The target is phage baseplate assembly protein V from Pseudomonadota.

Target sequence: MSAAPFFGKYRGTVVNNIDPLQIGRIQAMVPDVAGLIPSSWAMPCVPVAGINMGVFTVPPIGAGVWMEFERGDPDYPIWVGGYWGSAAETPLLAHAVPPGL

Starting antibody Fv, with heavy (HC) and light (LC) chains each numbered sequentially: VH: EVKLVESGGGLVKPGGSLKLSCAASGFDFLASASSWVRQTPEKRLEWVATIFPGNDAAYSLDSVKGRFTFFRDNARNTLYLQMSSLRSEDTAMYFCSRKDFATFDTYWGQGTLVTVSS VL: DVLMTQTPLSLPVGLGDQASISCRSSQSLVFGNFPNNLEWYLQKPGQSPKLLIYKASNRASGVPDRFSGSGSGTDFTLKISRVEAEDLGVYYCFQTLHTPSTFGGGTKLEIK

Here is the predicted structure of the unmutated complex.
């Protein structure tokens, strides 16, 4: 490697989710790794995948994502899950009080 | 038409507080990185902070951490900078700036002047 | 923090002349497959800065082709092939790789 490895999870923000290869890749801003530049296309880490089988979800632009790097190499990013930046971003039903009393 | 308008600048004594606003129109706040950049009286530019959509934490200069708080109101498409414990070195024209992730188009407001003096 | 050094500080030119502005960084602006993480801005008198060049050599939308950027690693150059009156102002380089992101000290392009 020509640079220090980046192990563990890093916070990212999705900036491009139109993967020309159509395999669920995204680009993210990962400031703790690379200042103000977008990442390479990050491979999805999905719960399951196989030939014509699996979970295919793509986070929207602006979504928080957890980023990892294959063997710590910043040229090979993986997006591995989402996060919310505040309570206001969470689904409304996560905070719902049961109706109709 | 994309437009950014800063406001809230003024004269304040050291140790004082100000709240700056940056109102945006003509583009999607969630599709952009938002930054505060200041220009000193000597015309030097200094990046202060960047706030990304989907992330409450701002990436900022160490010298403003604990003194400046950055937040946004997505419904009003407005970015805020709450300044406290102001020092003379914080005297500058404060610009907000937004960069479109898809096109790299970058937009700046006109700036709002903050003067910190006795 | 990454120090960005611009030369010259002031550049007097005649209209129609070529202008060349240098920017050097104290650390490499290469990151993996993303070389040249540098931007150029122009601030005209009484205005806010405007992006001219991103990734060292790409012209921003609406920027005339007389502007060209070059360089890599730590050494970068902005050239204006034929200076027009609208090109006058202060030019800043800006590195986007290392947090905190930092500007150069500026180069004032002015009439001879």
């Amino acid at each position: 490697m020509s640079a220090a490895p980046f192990f563990g999870k890093y916070r990212g923000t999705v900036v491009n989710n139109i993967d020309p290869l159509q395999i669920g890749r995204i680009q993210a801003m990962v400031p703790d790794v690379a200042g103000l530049i977008p990442s390479s296309w990050a491979m999805p880490c999905v719960p399951v995948a196989g030939i014509n089988m699996g979970v295919f979800t793509v986070p929207p632009i602006g979504a928080g994502v957890w980023m990892e790097f294959e063997r710590g190499d910043p040229d090979y990013p993986i997006w591995v899950g989402g996060y919310w930046g505040s309570a206001a971003e969470t689904p409304l039903l996560a905070h719902a009080v049961p109706p109709g009393l | 038409e994309v437009k950014l308008v800063e406001s809230g600048g003024g004269l304040v004594k050291p140790g004082g507080s100000l709240k700056l606003s940056c109102a945006a129109s003509g583009f999607d706040f969630l599709a952009s990185a938002s930054s505060w950049v200041r220009q000193t009286p000597e015309k030097r530019l200094e990046w202060v902070a960047t706030i990304f959509p989907g992330n409450d934490a701002a990436y900022s200069l160490d010298s403003v951490k604990g003194r400046f708080t950055f937040f946004r109101d997505n419904a009003r498409n407005t970015l805020y900078l709450q300044m406290s414990s102001l020092r003379s070195e914080d005297t500058a024209m404060y610009f907000c700036s937004r960069k479109d992730f898809a096109t790299f188009d970058t937009y700046w407001g006109q700036g709002t002047l903050v003067t910190v003096s006795s | 923090d990454v120090l960005m050094t611009q030369t010259p500080l002031s550049l007097p030119v005649g209209l129609g002349d070529q202008a060349s502005i240098s920017c050097r960084s104290s650390q490499s602006l290469v990151f993996g497959n993303f070389p040249n993480n540098l931007e150029w801005y122009l601030q005209k008198p009484g205005q806010s800065p405007k992006l001219l060049i991103y990734k060292a050599s790409n012209r921003a939308s609406g920027v005339p082709d007389r502007f060209s950027g070059s360089g890599s690693g730590t050494d970068f150059t902005l050239k204006i092939s034929r200076v027009e009156a609208e090109d006058l102002g202060v030019y800043y380089c800006f590195q986007t790789l290392h947090t905190p992101s930092t500007f150069g000290g500026g180069t004032k392009l002015e009439i001879k």

All structures and binding outcomes are computational predictions, and none has been measured.

## Mutant 1

With leucine in place of LC Thr99, the mutant is predicted to bind more strongly than the starting design. Threonine only grazes target Pro31 and Gly35, whereas leucine packs against both and Leu36, probably because a longer nonpolar side chain better fills this hydrophobic site. This mutant becomes the incumbent.

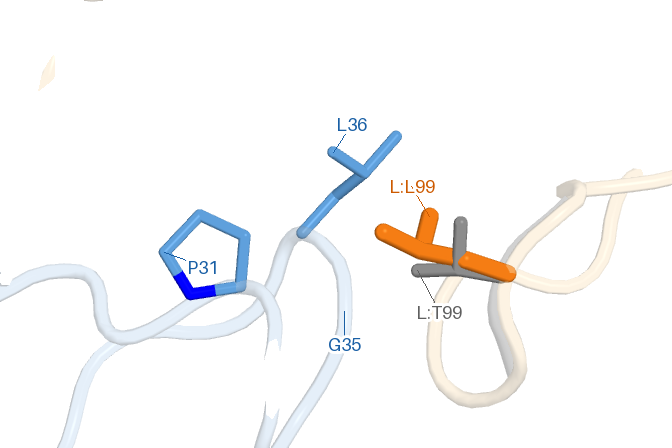
Leucine in place of LC Thr99 beside target Pro31, Gly35 and Leu36, with the old side chain gray, the new orange and target residues blue. Throughout, dashed lines are the polar contacts of just the one model drawn; the text goes by what most predictions agree on, which may be fewer bonds.

## Mutant 2

For tyrosine in place of HC Gly54 and leucine in place of LC Phe94, predicted binding deteriorates relative to the incumbent. Tyrosine packs against target Gly62 and Ala63 but forfeits glycine's backbone hydrogen bond to Gly62. Leucine loses a marginal contact with target Leu36, and the salt bridge between HC Arg72 and target Glu89 disappears. Neither substitution is kept.

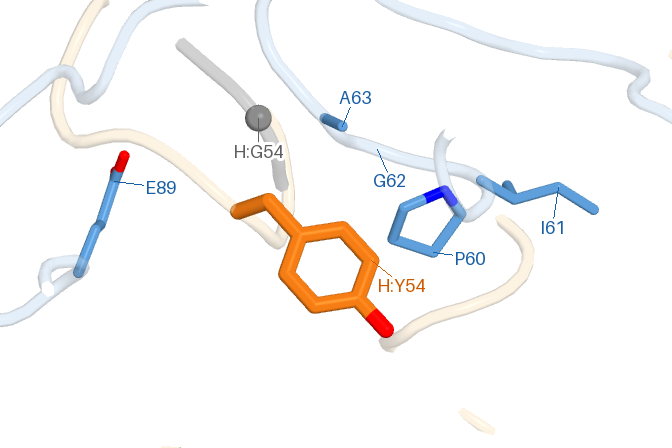
Tyrosine in place of HC Gly54 near target Gly62, Ala63 and Glu89, with the old binder overlaid on the new pose.

## Mutant 3

The predicted effect of tyrosine in place of LC Gly32 and alanine in place of LC Leu99 is strongly detrimental. Tyrosine adds packing against target Ala3, Pro74 and Asp75, but LC Asn33 loses its backbone hydrogen bond to Asp75. Alanine gives up leucine's contacts with target Pro31, Gly35 and Leu36. Either loss could contribute, and the incumbent stands.

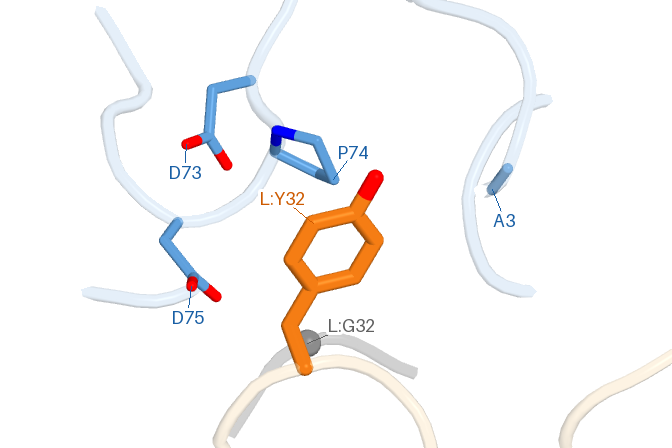
Tyrosine in place of LC Gly32 near target Ala3, Pro74 and Asp75.

## Mutant 4

With valine in place of HC Phe52 and isoleucine in place of LC Ser101, the mutant is a weaker predicted binder. Phenylalanine spans target Thr13, Met29 and Pro31, while valine reaches only Thr13. Isoleucine packs against target Leu36, but LC Leu99 loses that contact, and the HC Arg72 salt bridge is also lost. The missing ring is a plausible cause, and both substitutions are dropped.

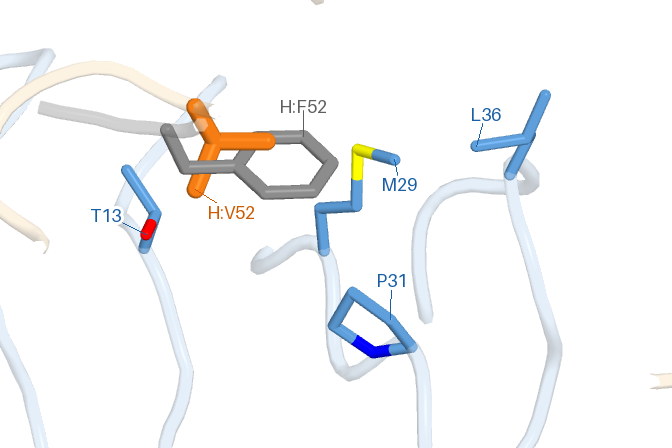
Valine in place of HC Phe52 near target Thr13, Met29 and Pro31.

## Mutant 5

For valine in place of HC Phe29 and glycine in place of LC Phe34, predicted binding is essentially unchanged. HC position 29 has no stable target contact with either residue. Glycine loses the ring's packing against target Ile37, Ser39 and Ser40, perhaps offset by a new hydrogen bond from LC Asn33 to target Asp75. The incumbent is retained.

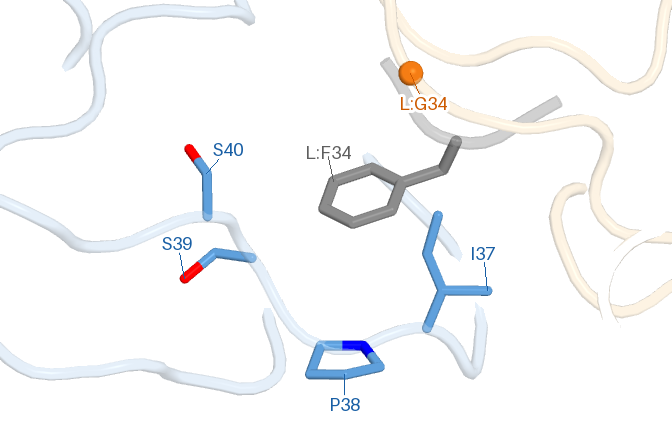
Glycine in place of LC Phe34 near target Ile37, Ser39 and Ser40.

## Mutant 6

The predicted effect of tyrosine in place of both HC Phe101 and LC Asn37 is favorable. HC Tyr101 keeps target Val15 and exchanges Ile61 for Met29 and Pro38. LC Tyr37 keeps target Ile37 and also reaches Pro38, while LC Asn33 gains a hydrogen bond to target Asp75. Aromatic rings pack well against proline, which may explain the shared gain. Both substitutions are carried forward.

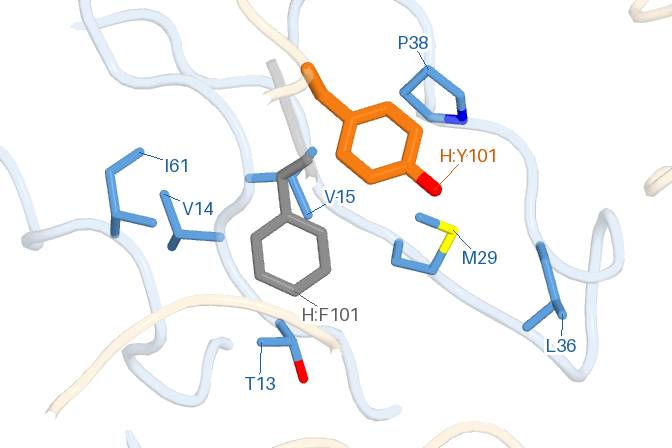
Tyrosine in place of HC Phe101 near target Val15, Met29, Pro38 and Ile61.

## Mutant 7

With threonine in place of HC Ala102, the mutant is expected to bind about as well as the incumbent. Alanine brushes target Val15 and Asn16, and threonine packs against Asn16. This small added contact appears to matter little, and alanine stays.

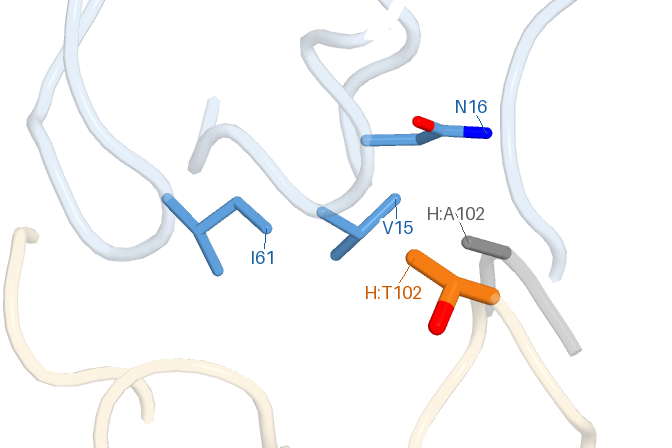
Threonine in place of HC Ala102 near target Val15 and Asn16.

## Mutant 8

For threonine in place of both HC Ala31 and HC Ala102, predicted binding remains about the same. HC Thr102 again packs against target Asn16. HC Thr31 only skims target Ile61 and Gly62, much as alanine skims Gly62. Neither is adopted.

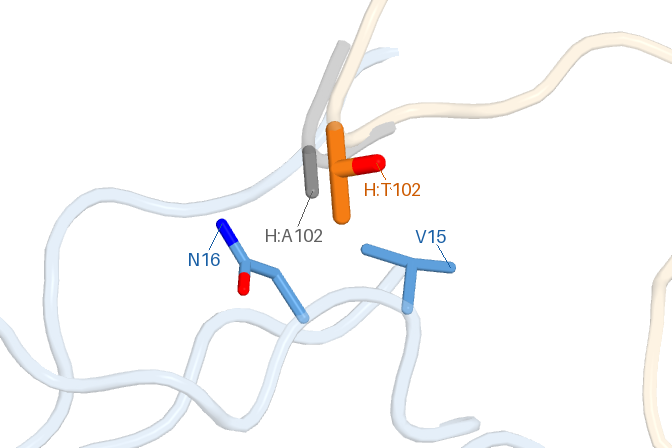
Threonine in place of HC Ala102 beside target Val15 and Asn16.

## Mutant 9

The predicted effect of serine in place of HC Gly54 is neutral. Glycine's backbone hydrogen bond, here to target Tyr83, gives way to glancing contacts that include target Gly62, Tyr83 and Glu89. That bond seems dispensable, and a small side chain is tolerated. Glycine is retained.

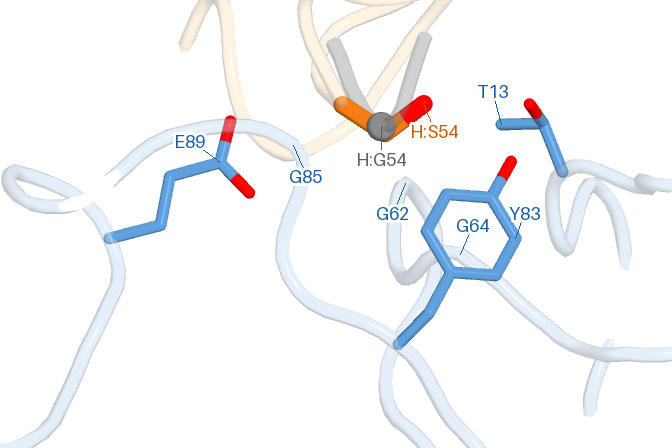
Serine in place of HC Gly54 near target Gly62, Tyr83 and Glu89.

## Mutant 10

With phenylalanine in place of HC Tyr101 and glycine in place of LC Phe34, the mutant is predicted to bind far more weakly. Phenylalanine holds target Val15 and Met29, but neither it nor LC Tyr37 packs against Pro38. Glycine loses target Ile37, Ser39 and Asp75. The cost cannot be divided between the substitutions, and both are rejected.

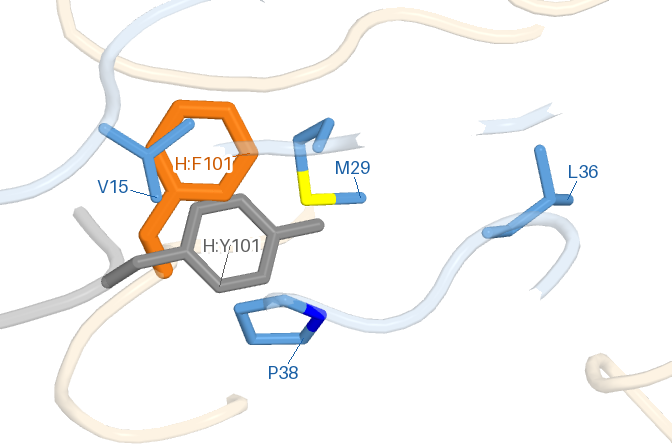
Phenylalanine in place of HC Tyr101 near target Val15, Met29 and Pro38.

## Mutant 11

For asparagine in place of HC Phe52 and leucine in place of LC Phe34, predicted binding declines. Asparagine hydrogen-bonds to target Thr13 but abandons Met29, Pro31 and Leu36. Leucine packs against target Ser40 instead of Ile37, Ser39 and Asp75. New polar bonding apparently cannot replace the lost aromatic packing, and the incumbent stands.

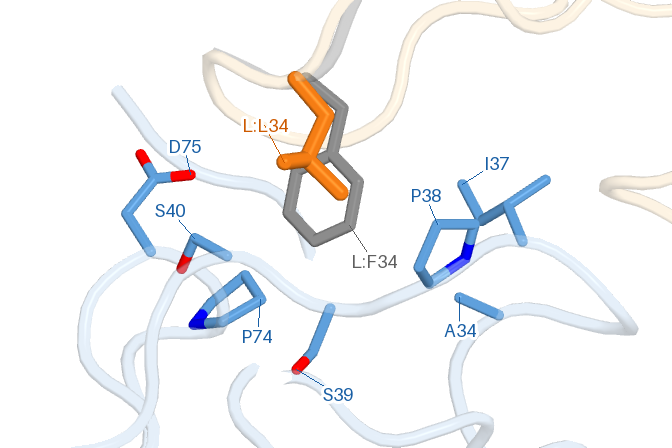
Leucine in place of LC Phe34 near target Ile37, Ser39, Ser40 and Asp75.

## Mutant 12

The predicted effect of isoleucine in place of HC Leu30 and glycine in place of LC Phe34 is severely detrimental. Isoleucine loses only faint contacts with target Ile61 and Gly62. As in mutant 10, glycine leaves the interface, LC Tyr37 loses target Pro38 and LC Thr96 stops packing against target Leu36. Since glycine is tolerated in mutant 5, LC Phe34 may matter chiefly once LC Tyr37 is present. Neither substitution is kept.

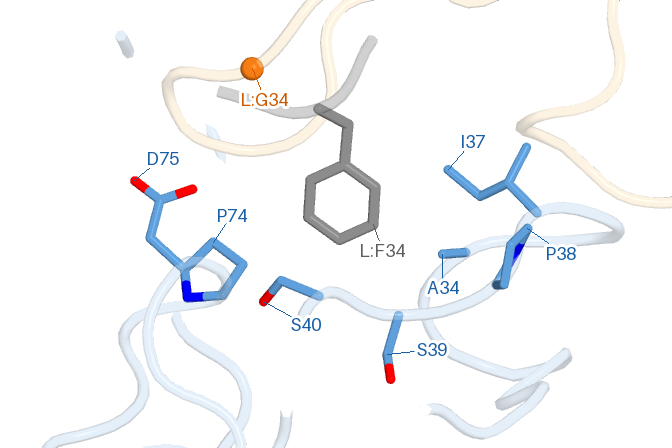
Glycine in place of LC Phe34 near target Ile37, Pro38, Ser39 and Asp75.

## Mutant 13

With leucine in place of HC Tyr101, the mutant is a much weaker predicted binder. Leucine keeps target Val15 but loses Met29 and Pro38, and LC Phe34 no longer packs against target Asp75. This lone substitution suggests that hydrophobicity is insufficient without the ring's reach. Tyrosine stays.

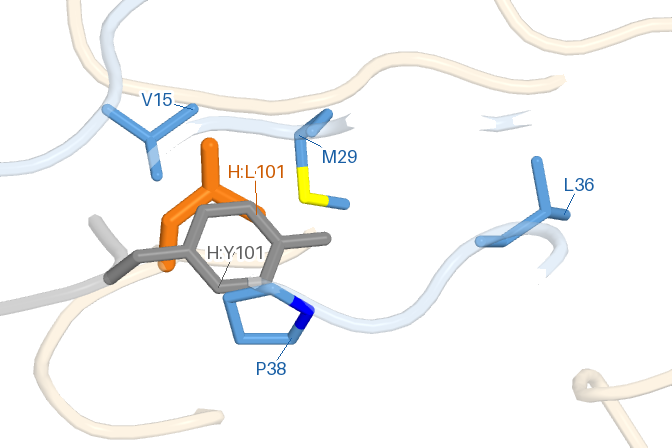
Leucine in place of HC Tyr101 near target Val15, Met29 and Pro38.

## Mutant 14

For tryptophan in place of HC Tyr101 and aspartate in place of LC Ser101, predicted binding deteriorates. Tryptophan preserves packing against target Val15, Met29 and Pro38, and aspartate, like serine, only grazes target Leu36. The contacts do not explain the decline, although a charge beside leucine could be costly. Both are discarded.

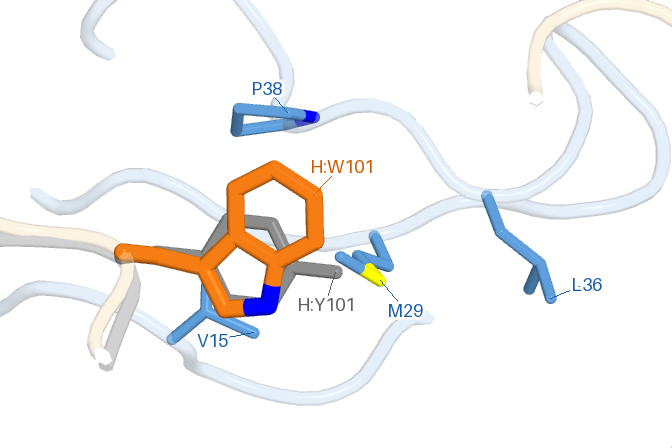
Tryptophan in place of HC Tyr101 near target Val15, Met29 and Pro38.

## Mutant 15

The predicted effect of valine in place of HC Ala33 and arginine in place of HC Asn55 is favorable. Valine packs against target Thr13, where alanine has no stable contact. Asparagine merely brushes target Arg11 and Tyr83, whereas arginine packs along Arg11 and hydrogen-bonds to its backbone, which may outweigh their like charges. HC Tyr59 also gains a hydrogen bond to target Asp32. The pair enters the incumbent.

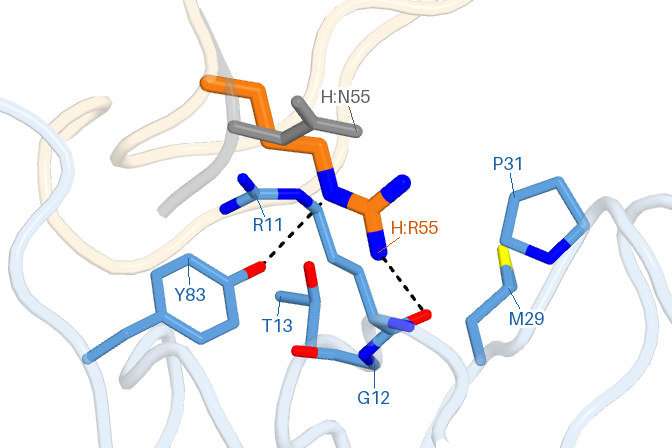
Arginine in place of HC Asn55 near target Arg11 and Tyr83.

## Mutant 16

With tyrosine in place of HC Phe52, the mutant is expected to bind more weakly. The ring still covers target Thr13, Met29 and Pro31 but loses Leu36, although LC Leu97 gains a backbone hydrogen bond to target Gly35. The hydroxyl probably suits this largely nonpolar site poorly, and phenylalanine is retained.

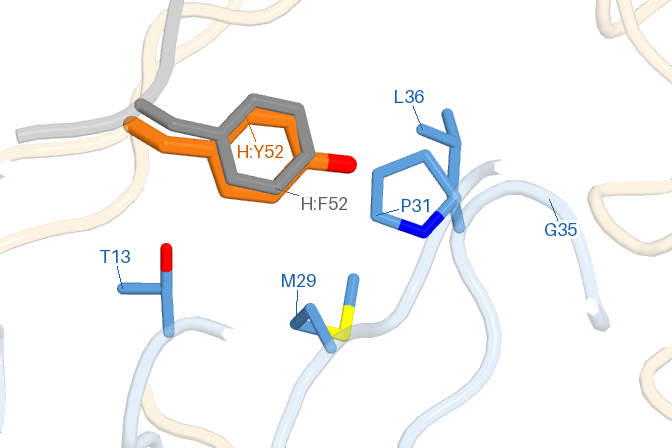
Tyrosine in place of HC Phe52 near target Thr13, Met29, Pro31 and Leu36.

## Final design and target preferences

The best design is mutant 15, which carries HC Val33, Arg55 and Tyr101 with LC Tyr37 and Leu99. It is predicted to bind far better than the starting design, through a confidently modelled interface.

Final sequence: VH: EVKLVESGGGLVKPGGSLKLSCAASGFDFLASVSSWVRQTPEKRLEWVATIFPGRDAAYSLDSVKGRFTFFRDNARNTLYLQMSSLRSEDTAMYFCSRKDYATFDTYWGQGTLVTVSS VL: DVLMTQTPLSLPVGLGDQASISCRSSQSLVFGNFPNYLEWYLQKPGQSPKLLIYKASNRASGVPDRFSGSGSGTDFTLKISRVEAEDLGVYYCFQTLHLPSTFGGGTKLEIK

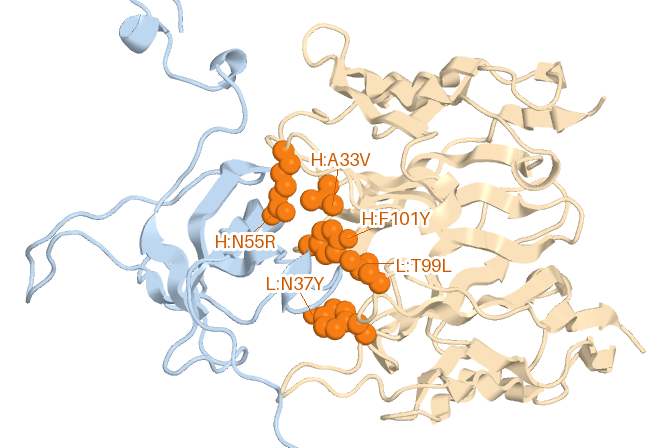
The final complex, with the target pale blue, the binder pale orange and side chains that differ from the start as orange spheres.

The predictions favor nonpolar coverage of target Thr13, Val15, Met29, Pro31 and the stretch from Gly35 to Pro38. Single substitutions support phenylalanine at HC 52, tyrosine at HC 101 and leucine at LC 99. Paired substitutions support LC Tyr37 alongside LC Phe34 over target Ile37, and HC Val33 with Arg55 toward target Thr13 and Arg11. Hydrogen bonds from HC Tyr59 to target Asp32, LC Asn33 to target Asp75 and LC Thr96 to the target Leu36 backbone complete the modelled fit.

The predictions disfavor removing the rings at HC 52, HC 101 or, with LC Tyr37 present, LC 34, as well as adding a hydroxyl at HC 52. Bulky replacements for HC Gly54 or LC Gly32 warrant caution, though each is tested only in a pair. Small polar additions at HC 31, 54 and 102 bring no predicted benefit.